Scientist: The site on this target, a glycan binding protein Y3-like domain-containing protein from Cronartium quercuum f. sp. fusiforme, includes the glutamine at the very end of its chain.

The target is: MSFNIRNLVILSFALFAYVYGKCRTSGATYGTPANRARASQALQSVCAELAGTYGASETKSTCRDSPENVRFNFVLQHVKNGQRVIDANECMDGMNKEITGCNQGGDTTYTNWRYSVDPNTGLCQ

The starting nanobody is: QVQLVESGGGLVRPGGSLRLSCAASGSIGYILSMGWYRQAPGKQRELVARIEIFGDTIYADSVKGRFTISRDNAKNAVYLQMNSLKPEDTAVYYCNAKFIARRELEYWGQGTQVTVSS

Folding the sequences together gives this model.
Amino acid sequence: MSFNIRNLVILSFALFAYVYGKCRTSGATYGTPANRARASQALQSVCAELAGTYGASETKSTCRDSPENVRFNFVLQHVKNGQRVIDANECMDGMNKEITGCNQGGDTTYTNWRYSVDPNTGLCQ
Amino acid sequence: QVQLVESGGGLVRPGGSLRLSCAASGSIGYILSMGWYRQAPGKQRELVARIEIFGDTIYADSVKGRFTISRDNAKNAVYLQMNSLKPEDTAVYYCNAKFIARRELEYWGQGTQVTVSS
């Protein structure tokens, strides 16, 4: 089967269109760019807590305050059956894509993991 | 801080139905998940059903197809519809809720008895 340039381009676009993140379109933002950077800076401690073993569909979460009356909610989910381990670096990479890609919070599933980072007004519990 | 109040337990014949309800009250934060566990005499507490923040539902194999979990986010409530009940479903059913916080917060209800007997 020979592919012409149009068929190859169509196949490439279909592959790229297969992976989409989802940004929230309402609710609080991270605030200033400096405060958004604080969410990214928190990921080392966040992912030290969230890394480890997850069962099927299991979620774990944590929260961090910021000086702008905005808290950051972090949720990680294993989206497949069985047990799976995630290390801190993989956790940080996935979470940071949501922070840098979505100013009002992001929620994206990659293969085995759903990453959610959601700024809210107020303080953590 | 948070109280979970279960209701809807009772005595029912095999093949019957019950609907359990659990409402969270108090300083309600951001709910991560809510669900139902059960403990029969002489057995360990086991998961029955959970609904996660993103809407995924998780069921024990023994109840799949017979039990349905649902939630009402406005009321901070979770429900368990139990159909085709069997004597093996006899247990104390506990509501559980987890909240997003600096450290994960987990609360348990007091339990409601479900008895399936002739």
């Amino acid at each position: 089967m020979s592919f012409n340039i149009r068929n190859l381009v169509i196949l490439s676009f279909a592959l790229f269109a297969y992976v989409y993140g989802k940004c929230r379109t309402s609710g609080a933002t991270y605030g200033t760019p400096a405060n958004r950077a604080r969410a990214s800076q928190a990921l080392q401690s966040v992912c030290a807590e969230l890394a480890g073993t997850y069962g099927a569909s299991e979620t774990k979460s944590t929260c961090r305050d910021s000086p702008e009356n905005v808290r950051f909610n972090f949720v990680l989910q294993h989206v497949k059956n069985g047990q799976r381990v995630i290390d801190a670096n993989e956790c940080m990479d996935g979470m940071n894509k949501e922070i840098t890609g979505c100013n009002q919070g992001g929620d994206t599933t990659y293969t085995n993991w759903r990453y959610s980072v959601d700024p809210n007004t107020g303080l953590c519990q | 801080q948070v109280q979970l109040v279960e209701s809807g337990g009772g005595l029912v014949r095999p093949g019957g139905s019950l609907r359990l309800s659990c409402a969270a009250s108090g300083s309600i934060g951001y709910i991560l998940s809510m669900g139902w566990y059960r403990q029969a005499p002489g057995k360990q507490r086991e998961l029955v059903a959970r609904i996660e923040i993103f809407g995924d539902t998780i069921y024990a194999d023994s109840v799949k197809g017979r039990f349905t979990i649902s939630r009402d986010n406005a009321k901070n409530a979770v429900y368990l519809q139990m159909n085709s009940l069997k004597p093996e479903d006899t247990a104390v059913y506990y509501c559980n809720a987890k909240f997003i916080a600096r450290r994960e917060l987990e609360y348990w209800g007091q339990g409601t008895q479900v008895t399936v007997s002739s």

Colleague: That is Q125, beside a surface made mostly of strands. Both chains are numbered sequentially, without an antibody scheme. All structures and binding effects here come from computation, not measurement.

Scientist: What do the nanobody substitutions G29→R, F54→W and I58→V do?

Colleague: Computed binding goes up, making this candidate the best design so far. In CDR1, R29 packs against the target's Q125 and hydrogen-bonds to the L123 backbone, despite the like charge of R71 nearby. In CDR2, W54 covers the target's V75, Q77, R114 and S116, as phenylalanine does, while V58 only grazes A56 and S57. No substitution can take sole credit.

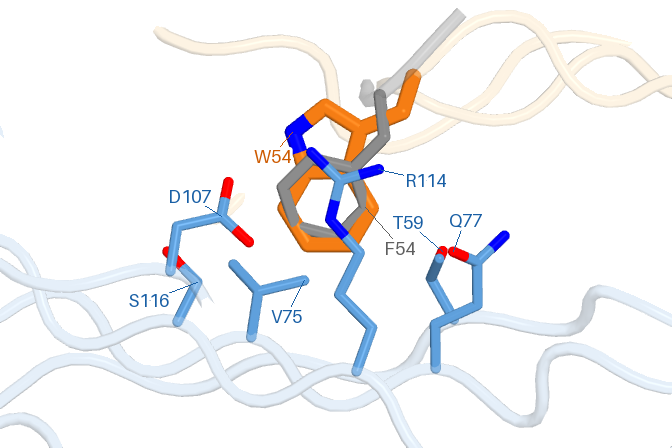
F54→W near target V75, Q77, R114 and S116, with the old side chain gray, the new one orange and target residues blue. Here and below, any dashes link polar atoms that lie close in one sampled model; the text counts only contacts that most of the models share.

Scientist: And V58→F, I100→Q and R102→V on that design?

Colleague: Predicted affinity is far lower, and no reliable pose emerges. These remove two CDR3 side chains: I100, which packs on the target's S61, N73 and V75, and R102, which forms a salt bridge with its D65. Either loss could matter, as could the bulkier F58.

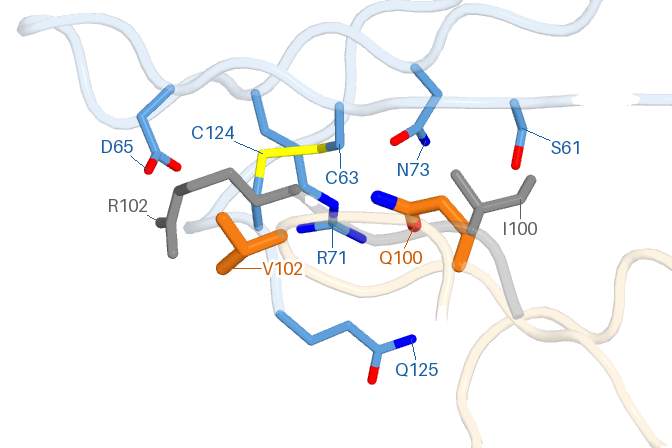
I100→Q and R102→V overlaid on the earlier pose, near target S61, D65 and N73.

Scientist: What about R50→Y, I100→W and L105→Y?

Colleague: This candidate underperforms badly in silico, with no dependable placement. The nanobody's R50 and L105 have little target contact to lose, so I suspect tryptophan is too large for the space I100 fills, though it isn't tested alone.

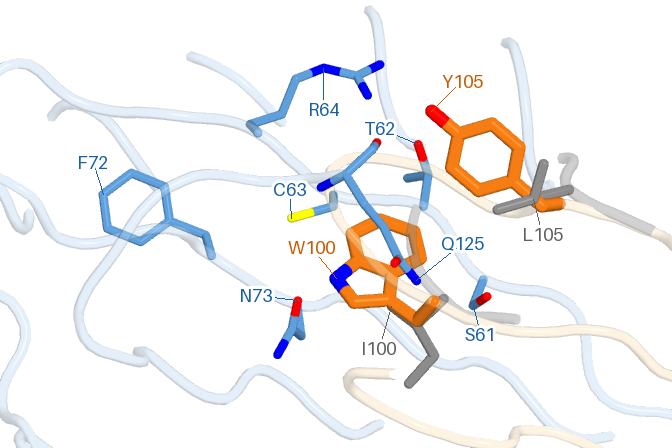
I100→W and L105→Y overlaid on the earlier pose, near target S61, N73 and Q125.

Scientist: How does the candidate with R29→K, Y30→F and I53→V fare?

Colleague: It is predicted to weaken binding. K29 keeps arginine's contacts, and nanobody positions 30 and 53 only brush the target before and after. Elsewhere, I100 loses a backbone hydrogen bond to the target's Q125, and R102 its packing on C124, but the cause is unclear.

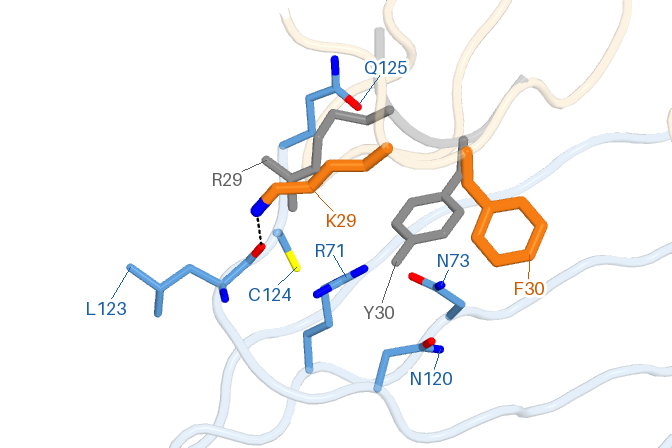
R29→K and Y30→F near target R71, N120 and Q125.

Scientist: And R29→H with Y30→K?

Colleague: Predicted affinity is higher, and both are carried forward. H29 gives up the hydrogen bond to the target's L123 but still packs on Q125, while K30 makes no lasting contact. Histidine is mostly neutral, so it may relieve repulsion from the target's R71, although K30 could also contribute.

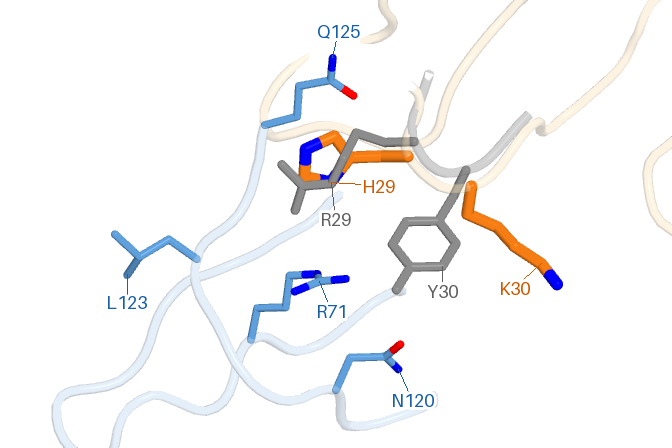
R29→H and Y30→K near target R71, L123 and Q125.

Scientist: What happens with L32→V, A101→V and L105→I?

Colleague: Computed binding goes down. In CDR1, L32 lies across the target's T59, K60, S61 and V75, whereas the shorter valine reaches only T59 and S61. V101 keeps alanine's contacts, and I105 loses the packing on Q125. Reduced packing plausibly outweighs the gains elsewhere, including a salt bridge from nanobody K98 to target E58.

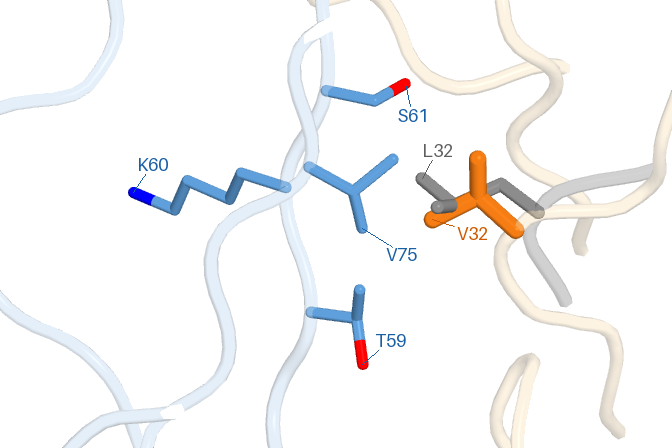
L32→V near target T59, K60, S61 and V75.

Scientist: What of W54→F with I100→S?

Colleague: The pair is predicted to impair binding severely, leaving no trustworthy pose. The starting nanobody docks with F54, so suspicion falls on serine, which is small and polar and probably cannot replace isoleucine's packing on the target's S61 and N73.

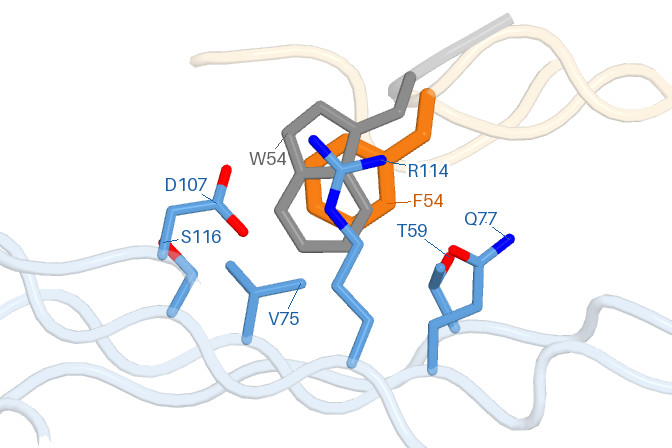
W54→F overlaid on the earlier pose, near target V75, Q77, R114 and S116.

Scientist: And R102→Y alone?

Colleague: Predicted affinity is much lower. Tyrosine keeps the backbone hydrogen bonds to the target's T62 and Q125, but loses the salt bridge with D65 and a hydrogen bond to C124. That suggests this position needs a positive charge facing the aspartate.

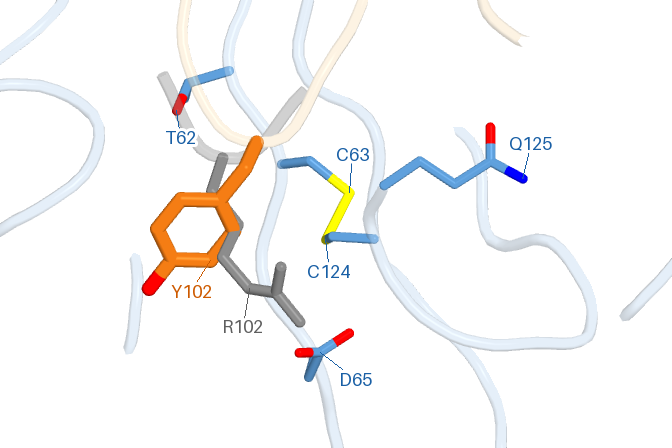
R102→Y near target T62, D65, C124 and Q125.

Scientist: What does F99→I do?

Colleague: It is predicted to strengthen binding, and joins the best design so far. Either side chain at this CDR3 position only skims the target's S61 and Q125. The nanobody's H29, however, gains packing on R71 and a backbone hydrogen bond to Q125, so the benefit may come indirectly, through how the loops settle.

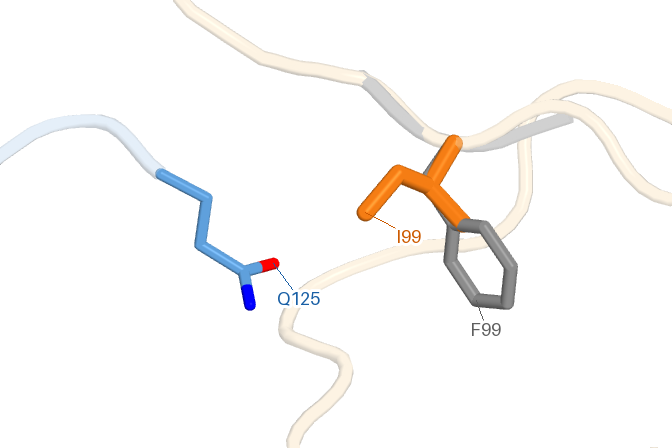
F99→I near target Q125.

Scientist: How about a candidate with W54→L and I99→F?

Colleague: Computed binding goes down sharply. Of tryptophan's partners on the target, V75, Q77, R114 and S116, leucine keeps only R114. Restoring F99 also undoes the previous gain, but the size of the drop suggests that this patch needs a broad aromatic ring.

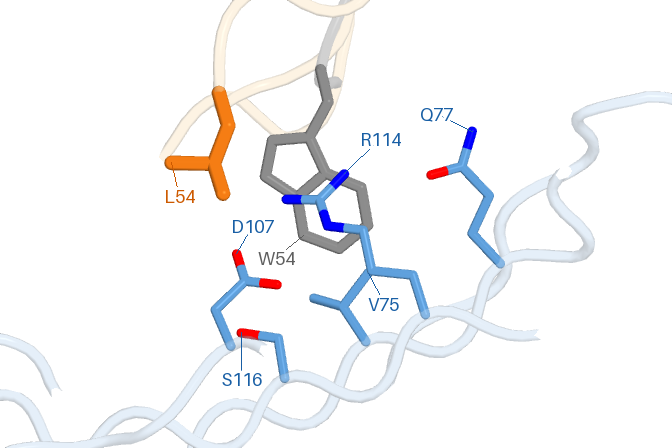
W54→L near target V75, Q77, R114 and S116.

Scientist: And W54→Y, A101→G and R102→K?

Colleague: Predicted affinity is about the same, so the best design so far stays. Y54 covers much the same target patch, trading S116 for T59. G101 loses packing on Q125 but keeps the backbone hydrogen bond with C63, and K102 preserves the salt bridge to D65.

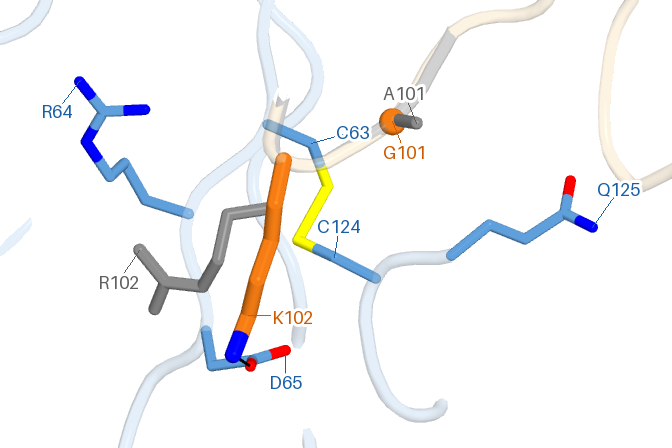
R102→K and A101→G near target C63, D65 and Q125.

Scientist: What comes of L32→D?

Colleague: This candidate underperforms heavily in silico, and its pose is uncertain. Aspartate replaces the leucine lying over the target's T59, K60, S61 and V75. Burying a charge there probably costs too much, as it must shed water without supplying leucine's hydrophobic surface.

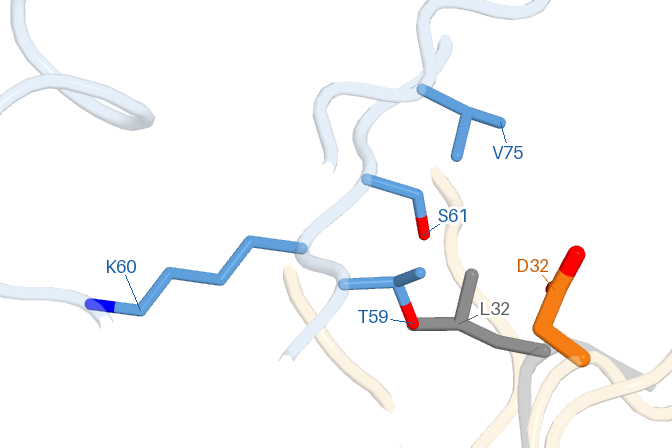
L32→D overlaid on the earlier pose, near target T59, K60, S61 and V75.

Scientist: What about H29→G with I99→F?

Colleague: They are predicted to impair binding. H29 packs against and hydrogen-bonds to both R71 and Q125 of the target, while glycine hardly reaches Q125. Returning to F99 is already unfavorable, though, so histidine's share is uncertain.

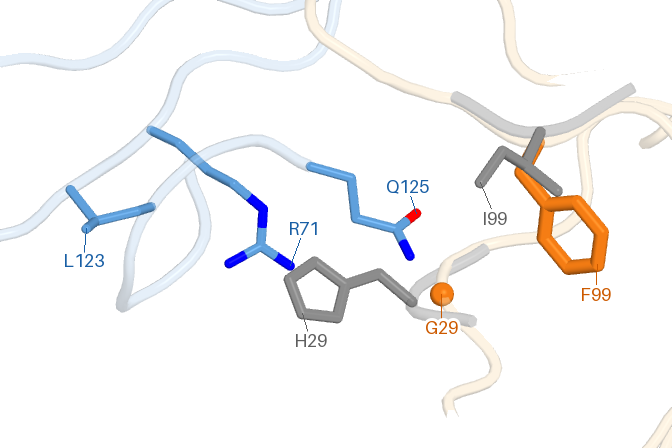
H29→G and I99→F near target R71, L123 and Q125.

Scientist: And R102→K by itself?

Colleague: Computed binding is essentially unchanged, and arginine stays. Lysine keeps the salt bridge to the target's D65 and the backbone bonds to T62 and Q125. The charge seems to matter more than which residue carries it.

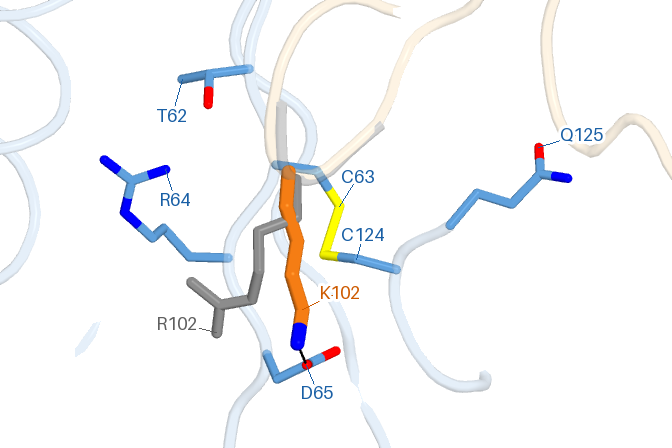
R102→K near target T62, D65 and Q125.

Scientist: How does I100→D fare?

Colleague: Predicted affinity is far lower. Aspartate hydrogen-bonds to the target's S61 and N73, where isoleucine packs against them. Those bonds apparently cannot repay the lost packing and the cost of burying a charge, even though both partners are polar.

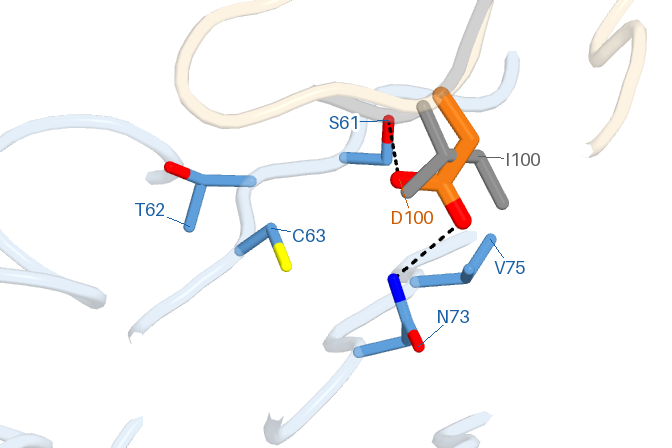
I100→D near target S61, N73 and V75.

Scientist: Which design is best overall?

Colleague: The one combining G29→H, Y30→K, F54→W, I58→V and F99→I. It has a confidently modelled interface and far outperforms the start in silico.

Its sequence is: QVQLVESGGGLVRPGGSLRLSCAASGSIHKILSMGWYRQAPGKQRELVARIEIWGDTVYADSVKGRFTISRDNAKNAVYLQMNSLKPEDTAVYYCNAKIIARRELEYWGQGTQVTVSS

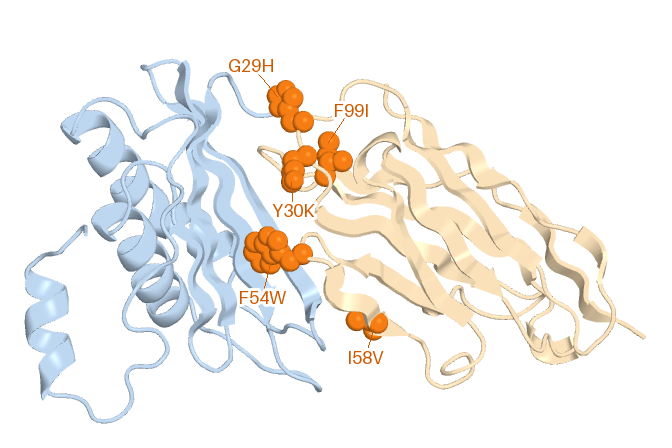
The final complex, with the target pale blue, the nanobody pale orange and the side chains that differ from the start as orange spheres.

Scientist: So what does this target want from a binder?

Colleague: The predictions favor hydrophobic packing on its strands: leucine at nanobody position 32 over T59 to S61 and V75, isoleucine at 100 against S61 and N73, and an aromatic ring at 54 over V75, Q77 and R114. They favor arginine or lysine at 102, facing the target's D65, with the backbone of 101 and 102 bonded to T62, C63 and Q125. Isoleucine beats phenylalanine at 99, and histidine at 29 appears to suit the target's R71 and Q125. They argue against aspartate at 32 or 100, losing the charge at 102 and, less certainly, losing the ring at 54.